User: The target is a TonB C-terminal domain-containing protein from an unclassified Nostoc.

Target sequence: MFDLTQHLEQLNFPSGFSGEIVFEFTLNKGRVGRVVLDEKASTLKDAVVVEKIKRSLLLWRVHPSTTGKVILTLHLHV

Starting antibody Fv, numbered sequentially along each chain: VH: QVQLQQSGPEDVKPGASVKISCKASGYSITDKFSNWNWVKQSPGKGLEWLAHIYYDDDTDYNPSLKSRATLTVDKSSSTVYLELRSLTSEDSSVYYCARAYYRDSGFIMDYWGQGTTVTVSS VL: DIVMTQTPSSLPVSLGDQASISCRSSQSLSMSSGSNYLEWYLQKPGQSPKLLIYKVSTRFSGVPDRFSGSGSGTDFTLKISRVEAEDLGIYYCFQNYITSYTFGAGTKLELK

Predicted complex (target, then binder):
């Protein structure tokens, strides 16, 4: 239930998108706080796709002892 | 239009507890992309962020509260509560609630209540 | 905790003046991707605080364009190009980058 891959696999995306999306986000006691697109590192920056992933990350929960910063690279082929 | 209506002024003695409320209207308090904040304002010290609570009761507290505070949400009445225990004169302040809504890459406090004055008198 | 230092504590002005308020943080408010998490609030006399600017330079809805924010890392500035009477009050910077979030001590914008 805390697996990020399984959490994100529930998302449906419009077809025709391909590339890498890089996010930097914070974890505060197992909850996602700040989610920022790394525009320089990302090849796919579509606003709809990016926002959908950001909102999904805000609902993702991990063990409450987890605090820190995470770099997430997604390889999307739809 | 989102409106936050707070409970009225409180006069209490040192060592007592107070529970202040913040009723939200025009907005769903169960929205997953909002959190509910409390901010203290004391004379000479300005504003101090105290705590926030999410739709699923997850909370973060400023350590300055020294575990004396509890935030709760009553979904049936659309009301957020701040309980402060073991009050001292340093707790005499105006307490604001604020909705923070997810915008861009973070939460911003876009709507504020009118404030609740708490006076702790010896 | 991140300490937010505002200067000046009081800023006397005449209407029509340009005003500039400084905020310095004890730690960088920047994510590695470049975003900075610094907000400005105005509290007019007898009122609740109101959000003016978030993410350093983005004006909140309804905020006049005479308000502008700038800066990055640890040094941030709020400017008012032509002060109006409705702009008087106390300005607070606020970091919402790392819990516990913290405000500056405030800058009172007041008439000479």
């Amino acid at each position: 239930m805390f697996d990020l891959t399984q959490h994100l696999e529930q998302l449906n995306f419009p077809s025709g998108f391909s590339g890498e999306i890089v996010f930097e986000f914070t974890l505060n006691k197992g909850r996602v706080g700040r989610v920022v697109l790394d525009e320089k590192a990302s090849t796919l920056k579509d606003a709809v796709v990016v926002e959908k992933i950001k909102r999904s990350l805000l609902l993702w929960r991990v063990h409450p002892s987890t605090t820190g910063k995470v770099i997430l690279t997604l390889h999307l082929h739809v | 239009q989102v409106q936050l209506q707070q409970s009225g002024p409180e006069d209490v003695k040192p060592g007592a507890s107070v529970k202040i409320s913040c009723k939200a209207s025009g907005y769903s308090i169960t929205d997953k992309f909002s959190n509910w904040n409390w901010v203290k304002q004391s004379p000479g010290k300005g504003l101090e962020w105290l705590a926030h609570i999410y739709y699923d009761d997850d909370t973060d507290y400023n350590p300055s509260l020294k575990s004396r505070a509890t935030l709760t949400v009553d979904k049936s009445s659309s009301t957020v509560y701040l309980e402060l225990r073991s009050l001292t004169s340093e707790d005499s302040s105006v307490y604001y609630c604020a909705r923070a809504y997810y915008r861009d890459s973070g939460f911003i406090m876009d709507y504020w209540g009118q404030g609740t004055t708490v006076t702790v008198s010896s | 905790d991140i300490v937010m230092t505002q200067t000046p504590s009081s800023l006397p002005v005449s209407l029509g003046d340009q005003a500039s308020i400084s905020c310095r943080s004890s730690q960088s408010l920047s994510m590695s991707s470049g975003s900075n998490y610094l907000e400005w609030y105005l509290q007019k006399p007898g009122q609740s605080p109101k959000l003016l600017i978030y993410k350093v330079s983005t004006r909140f809805s309804g905020v006049p364009d005479r308000f502008s924010g700038s800066g990055s890392g640890t040094d941030f500035t709020l400017k008012i190009s032509r002060v109006e009477a409705e702009d008087l009050g106390i300005y607070y910077c606020f970091q919402n980058y790392i819990t516990s979030y913290t405000f500056g001590a405030g800058t009172k914008l007041e008439l000479k």

Reply: Every structure and outcome here is a model's prediction, not an experimental finding.

User: Take H:D60→G/H:G106→S in the heavy chain. H:D60 hydrogen-bonds to the target's N28 and forms a salt bridge with K29, while H:G106 grazes R34. Is this mutant a weaker or stronger partner?

Reply: Much weaker, the prediction suggests, so the starting design stays the baseline. No reliable pose emerges, but glycine cannot supply the aspartate's polar contacts with the target, whose residues are written without a prefix.

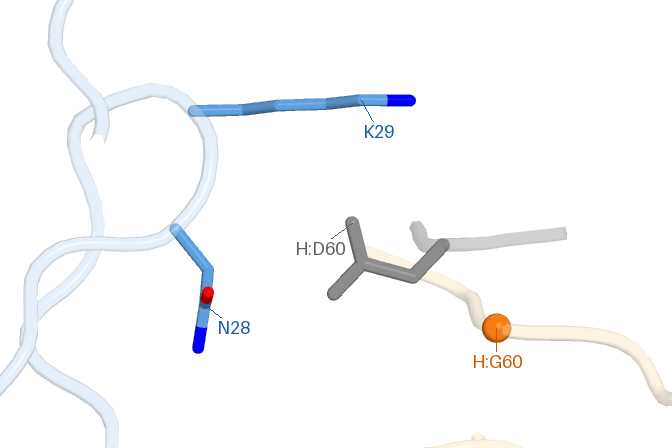
H:D60→G near target N28 and K29, with the old side chain gray, the new one orange and target residues blue. Here and below, any dashes link polar atoms that lie close in one sampled model; only those that persist from model to model count as bonds in the text.

User: H:F33 rests against R55, L58 and L59, and H:S105 pairs backbones with V35. Could H:F33→S/H:S105→N boost affinity?

Reply: No, predicted binding falls sharply, and the binder cannot be placed with confidence. Serine is probably too small and polar to cover that helical patch, though either mutation could be responsible.

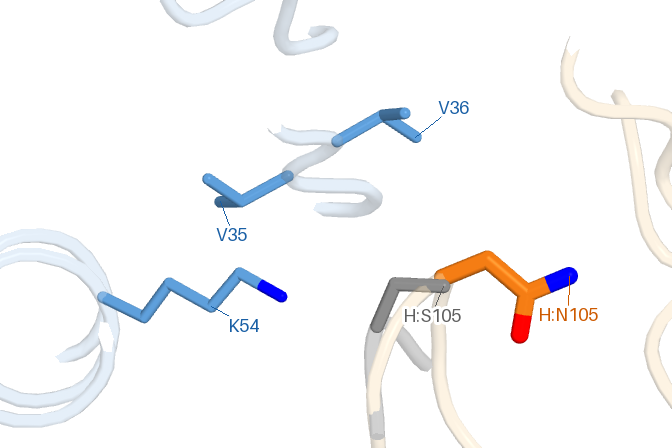
H:S105→N near target V35, V36 and K54.

User: H:Y54 lies against R31, H:D60 engages N28 and K29, and the light chain's L:S33 hydrogen-bonds to E24 and touches D38. Would dropping H:Y54→D/H:D60→L/L:S33→F mean missing a better binder?

Reply: No, it is predicted to bind about the same, so the baseline stays. H:D54 gains a salt bridge with R31, H:L60 only leans on K29, and L:F33 covers F23, E24 and D38. The gains may offset the lost polar bonds.

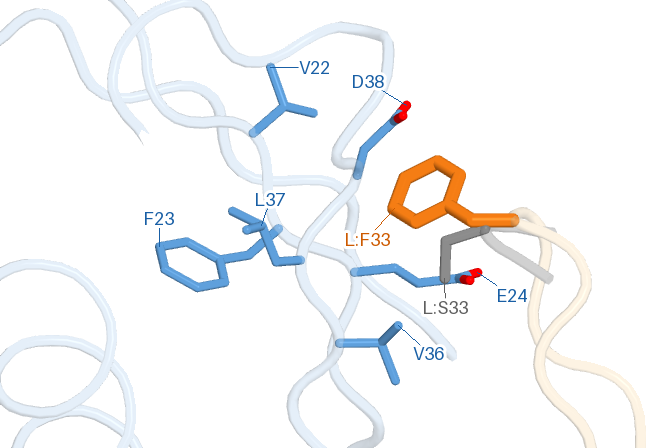
L:S33→F near target F23, E24 and D38.

User: H:F33 sits on R55, L58 and L59, while L:N96 lies against R34 and hydrogen-bonds to it through backbone and side chain. Would H:F33→Y/L:N96→Q make binding worse or better?

Reply: Far better, as modelled, and this becomes the baseline. H:Y33 covers the same three residues, and L:Q96 keeps only the backbone bond. Elsewhere, H:S105 bonds to K54, H:F107 reaches L58 and the L:I98 backbone bonds to N28, while L:S33 loses one bond to E24. The mutated residues' own contacts don't explain the gain, which may come from a small shift in how the binder sits.

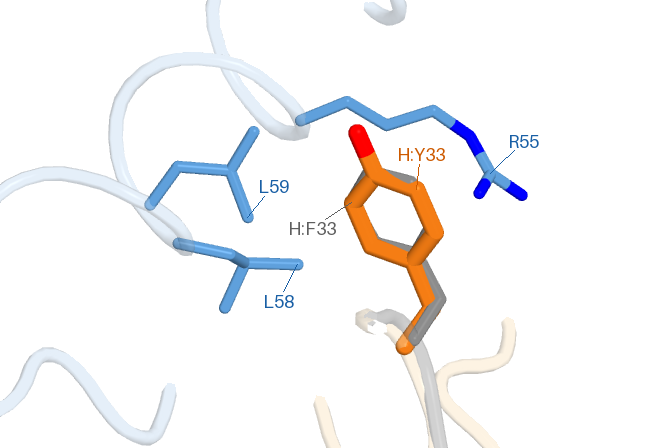
H:F33→Y near target R55, L58 and L59.

User: H:D56 forms salt bridges with R31 and R61, and L:Y97 hydrogen-bonds to K69. Verdict on H:D56→W/L:Y97→W?

Reply: Highly detrimental in the prediction, with no dependable structure to inspect. A bulky, neutral ring is probably a poor substitute for an acid paired with two arginines, and the other tryptophan may add to the cost.

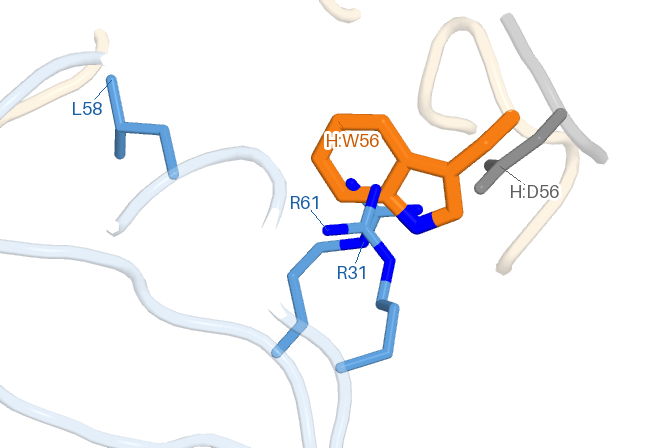
H:D56→W, overlaid on the baseline pose, near target R31, L58 and R61.

User: H:Y101 grazes R55, H:S105 hydrogen-bonds to V35 and K54, and L:S32 bonds to E24. Is H:Y101→W/H:S105→Q/L:S32→R a weaker or stronger partner?

Reply: Stronger, by the prediction, and all three mutations join the baseline. H:W101 has no lasting contact. H:Q105 lies on V36 and bonds to R34 through its backbone, while L:R32 keeps a backbone bond to E24 and reaches I71. H:D104 also gains a salt bridge with K54, which may help, though no single mutation can be credited.

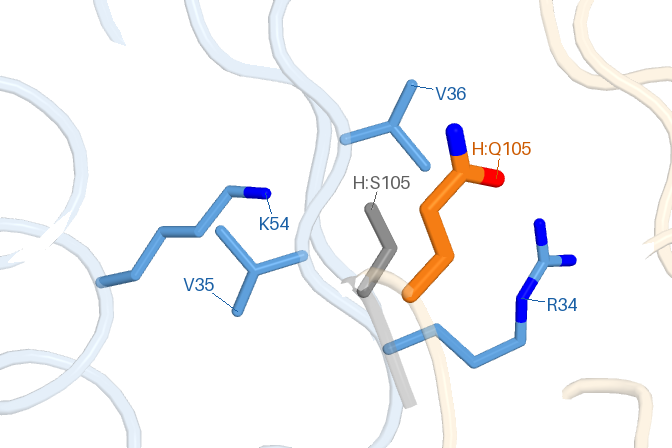
H:S105→Q near target R34, V35, V36 and K54.

User: H:D104 holds K54 by that salt bridge and a backbone hydrogen bond, and L:M31 nestles against E24, T26 and R34. Could H:D104→R/L:M31→D boost affinity?

Reply: No, binding is expected to drop steeply, and no convincing pose is found. Charge repulsion is a plausible cause, since arginine would face K54 and aspartate would sit beside E24.

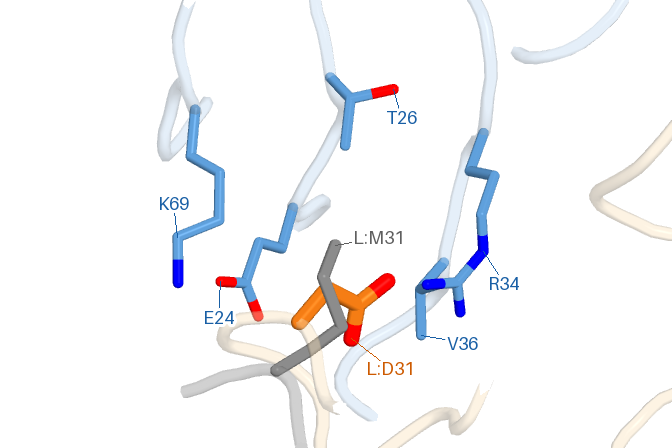
L:M31→D, overlaid on the baseline pose, near target E24, T26 and R34.

User: H:G106 only brushes R34, while L:S33 makes a backbone bond to E24 and touches D38. Would skipping H:G106→P/L:S33→A mean missing a better binder?

Reply: No, predicted binding declines greatly. H:P106 touches G33, R34 and L58, but H:D104 loses both bonds to K54, H:Q105 loses its bond to R34, and L:A33 keeps only D38. Proline's rigid backbone may reshape CDR-H3, gaining contact at its neighbors' expense.

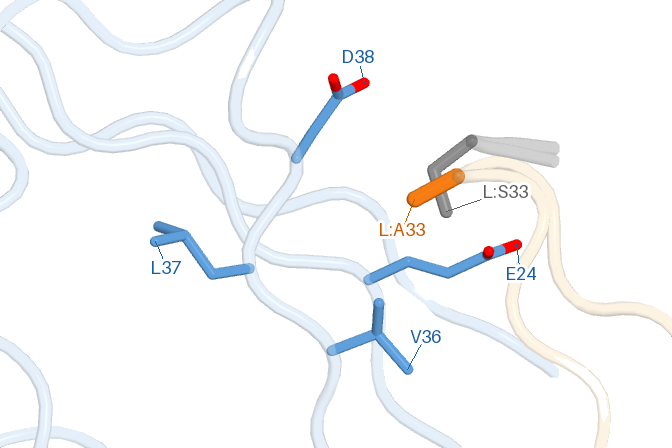
L:S33→A near target E24, V36, L37 and D38.

User: L:S35 touches V36, L:Y37 lies against R34, and L:I98 fits against T26, G68 and K69. Would L:S35→A/L:Y37→T/L:I98→K make binding worse or better?

Reply: Worse, as computed. L:A35 and L:T37 keep their partners, and the threonine adds a hydrogen bond to R34, but L:K98 makes no stable contact. The likeliest cost is replacing a well-seated hydrophobic side chain with a positive charge near K69.

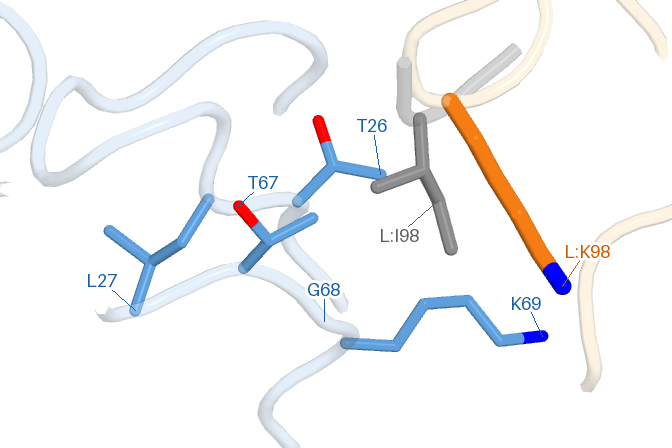
L:I98→K near target T26, G68 and K69.

User: H:D104 pairs with K54, L:R32 contacts E24 and I71, and L:Y37 leans on R34. Verdict on H:D104→E/L:R32→K/L:Y37→V?

Reply: Detrimental, the model suggests. H:E104 and L:K32 keep their backbone bonds but lose the K54 salt bridge and the I71 contact, respectively, while L:V37 still touches R34. Both charges are preserved, so side-chain length and shape seem to matter too.

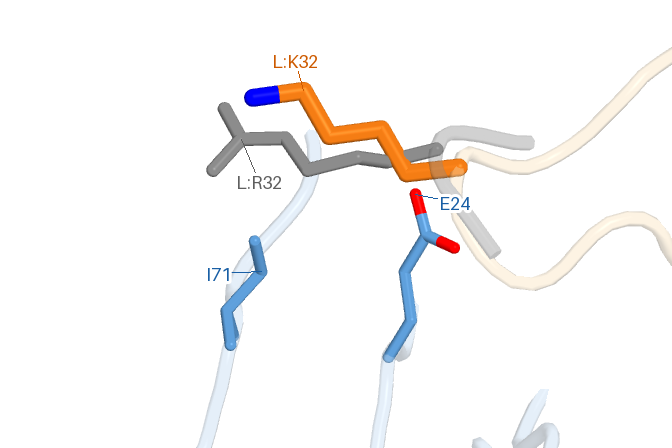
L:R32→K near target E24 and I71.

User: H:Y33 covers R55, L58 and L59, H:Q105 contacts R34 and V36, and L:R32 meets E24 and I71. Is H:Y33→E/H:Q105→Y/L:R32→W a weaker or stronger partner?

Reply: Much weaker, in the prediction. H:E33 forms a salt bridge with R55 but leaves both leucines, and H:D104 loses its salt bridge. H:Y105 spreads over V35, V36 and K54, and L:W32 over E24, K69 and I71. That extra aromatic contact apparently cannot make up for the losses along the helix.

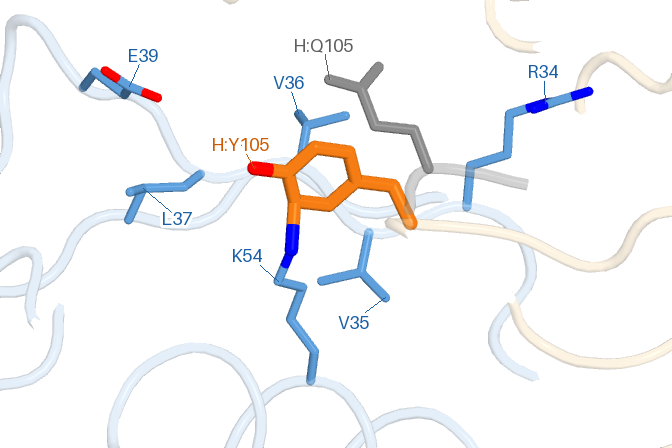
H:Q105→Y near target R34, V35, V36 and K54.

User: H:Y54 rests on R31, L:M31 on E24, T26 and R34, and L:R32 contacts E24 and I71. Could H:Y54→F/L:M31→L/L:R32→S boost affinity?

Reply: No, predicted binding stays level, and the baseline is unchanged. H:F54 still rests on R31, suggesting the hydroxyl is dispensable. L:L31 touches E24, R34 and K69, and L:S32 trades I71 for a side-chain hydrogen bond to E24. These look like roughly even exchanges.

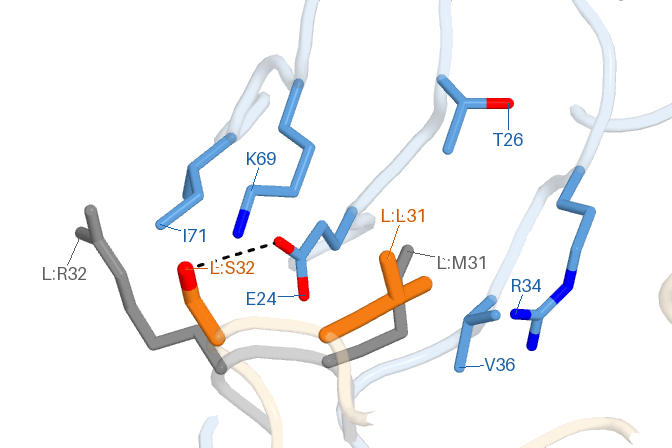
L:M31→L/L:R32→S near target E24, T26, R34, K69 and I71.

User: H:Y33 sits on R55, L58 and L59, H:Y54 on R31, and L:M31 on E24, T26 and R34. Would leaving out H:Y33→W/H:Y54→Q/L:M31→N mean missing a better binder?

Reply: No, it is predicted to bind far worse, and its placement is too uncertain to read contacts. Tryptophan may be too large for the helical patch, or the two polar amides may give up useful packing.

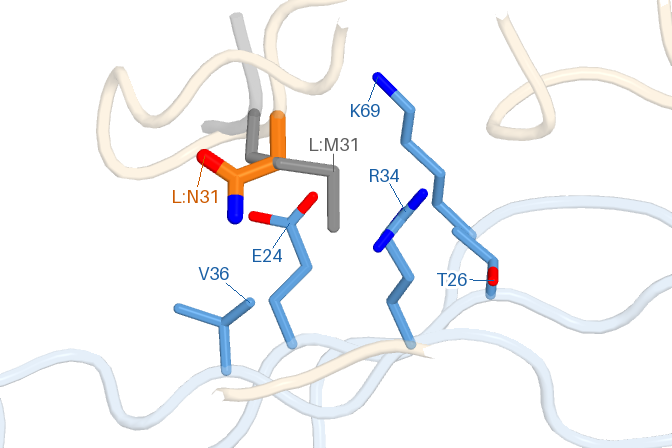
L:M31→N near target E24, T26 and R34.

User: H:Y33 covers that same patch, H:D58 forms a salt bridge with R31, and L:N36 skims R34. Would H:Y33→I/H:D58→Q/L:N36→Y make binding worse or better?

Reply: Far worse, by the prediction, which settles on no clear pose. Isoleucine lacks the flat ring, glutamine lacks the charge that complements R31, and tyrosine could crowd the light-chain loop. Any of these might contribute.

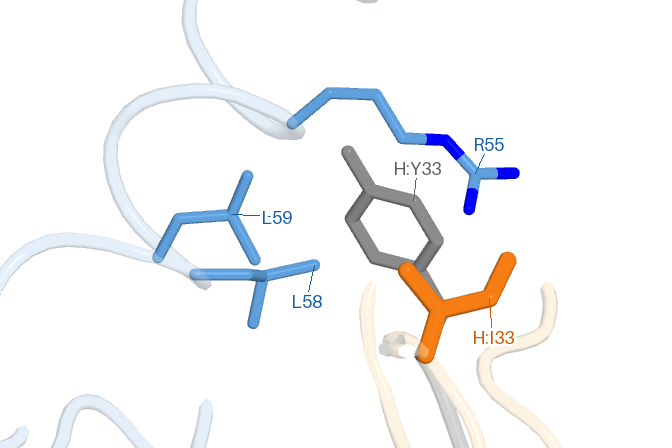
H:Y33→I, overlaid on the baseline pose, near target R55, L58 and L59.

User: H:Y54 touches R31, H:Y102 lies on L58 and hydrogen-bonds to the V35 backbone, and L:Y101 bonds to N28. Verdict on H:Y54→K/H:Y102→R/L:Y101→I?

Reply: Severely detrimental, as modelled, with no trustworthy complex. Three contacting tyrosines are gone, and two new positive charges probably sit badly against a surface already rich in arginine and lysine.

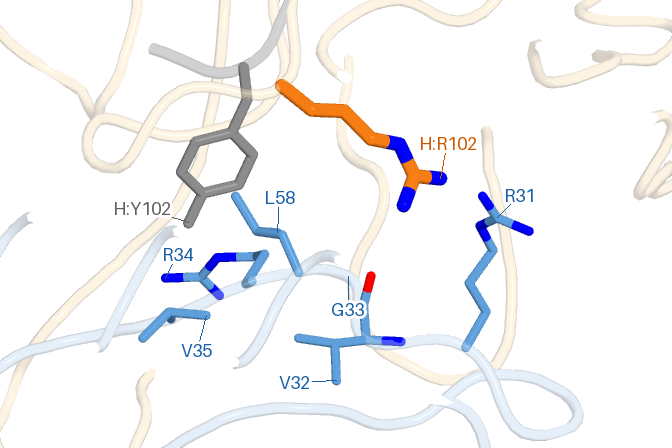
H:Y102→R, overlaid on the baseline pose, near target R31, R34, V35 and L58.

User: H:Y33 covers R55, L58 and L59, H:Q105 contacts R34 and V36, and L:Q96 now only grazes R34. Is H:Y33→F/H:Q105→S/L:Q96→N, which restores three starting residues, a weaker or stronger partner?

Reply: Weaker, the prediction suggests. H:F33 covers the same patch, H:S105 pairs backbones with V35, and L:N96 regains its bonds to R34. Meanwhile L:I98 loses G68 and L:T99 loses T67, so CDR-L3 may sit less snugly, though the contacts explain the decline only weakly.

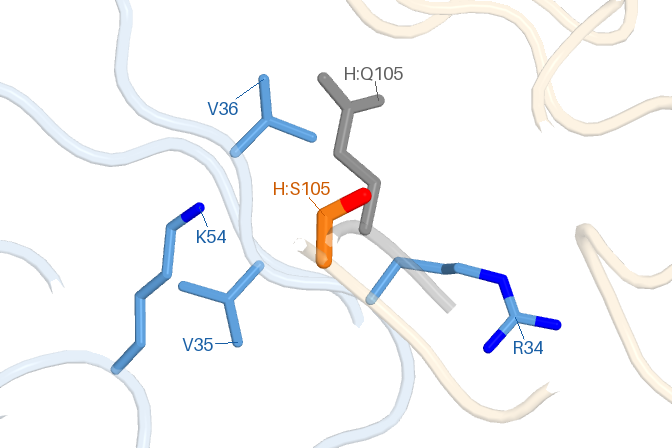
H:Q105→S near target R34, V35, V36 and K54.

User: H:K32 touches L59, H:Y54 rests on R31, and H:Y102 engages V35 and L58. Could H:K32→I/H:Y54→D/H:Y102→N boost affinity?

Reply: No, computed binding is much poorer. H:I32 spreads over R55, L58 and L59, but H:D54 hardly reaches R31 this time, and H:N102 bonds to the G33 backbone instead of its former partners. H:Y33 loses L59, and H:D104 loses its salt bridge. The heavy-chain loops seem to shift into a poorer fit.

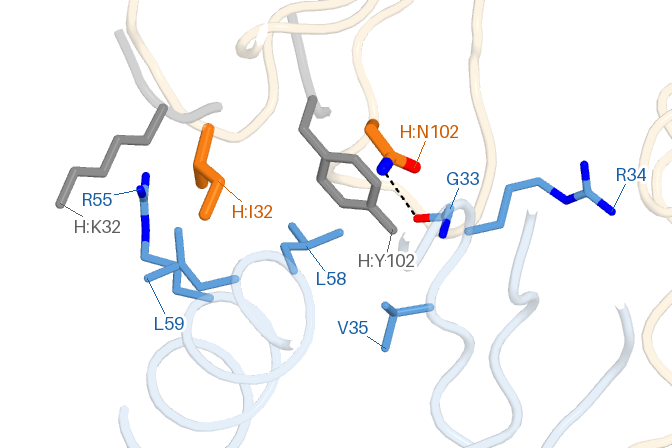
H:Y102→N/H:K32→I near target G33, V35, R55, L58 and L59.

User: Which design comes out best overall?

Reply: The one carrying H:F33→Y/L:N96→Q and H:Y101→W/H:S105→Q/L:S32→R. It is predicted to bind far better than the start, with moderate confidence in the modelled interface.

Final design: VH: QVQLQQSGPEDVKPGASVKISCKASGYSITDKYSNWNWVKQSPGKGLEWLAHIYYDDDTDYNPSLKSRATLTVDKSSSTVYLELRSLTSEDSSVYYCARAWYRDQGFIMDYWGQGTTVTVSS VL: DIVMTQTPSSLPVSLGDQASISCRSSQSLSMRSGSNYLEWYLQKPGQSPKLLIYKVSTRFSGVPDRFSGSGSGTDFTLKISRVEAEDLGIYYCFQQYITSYTFGAGTKLELK

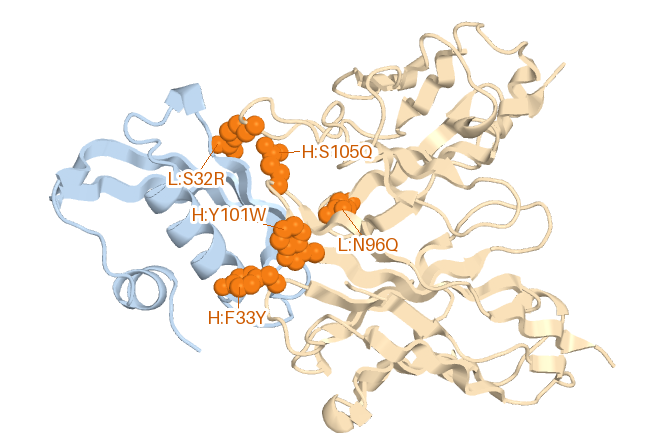
The final complex, with the target pale blue, the binder pale orange and side chains that differ from the start as orange spheres.

User: What does this target want from a binder?

Reply: The predictions favor acids facing its basic residues: H:D56 and H:D58 at R31, with H:D56 also reaching R61, and H:D104 at K54. Every mutant that loses the K54 salt bridge fares worse, whereas the H:D60 bridge appears replaceable. They also favor tyrosines at H:33 and H:102 against the helix around L58, a hydrophobic side chain such as methionine or leucine at L:31, and isoleucine at L:98. H:54 accepts tyrosine or phenylalanine, and L:32 accepts arginine or serine, both keeping the backbone bond to E24.

Because the mutations come in groups, these single-position preferences are inferences. The predictions argue against new positive charges near R31, K54 or K69, an acid at L:31, proline at H:106, and giving up the rings that cover the helix, even in exchange for new contacts.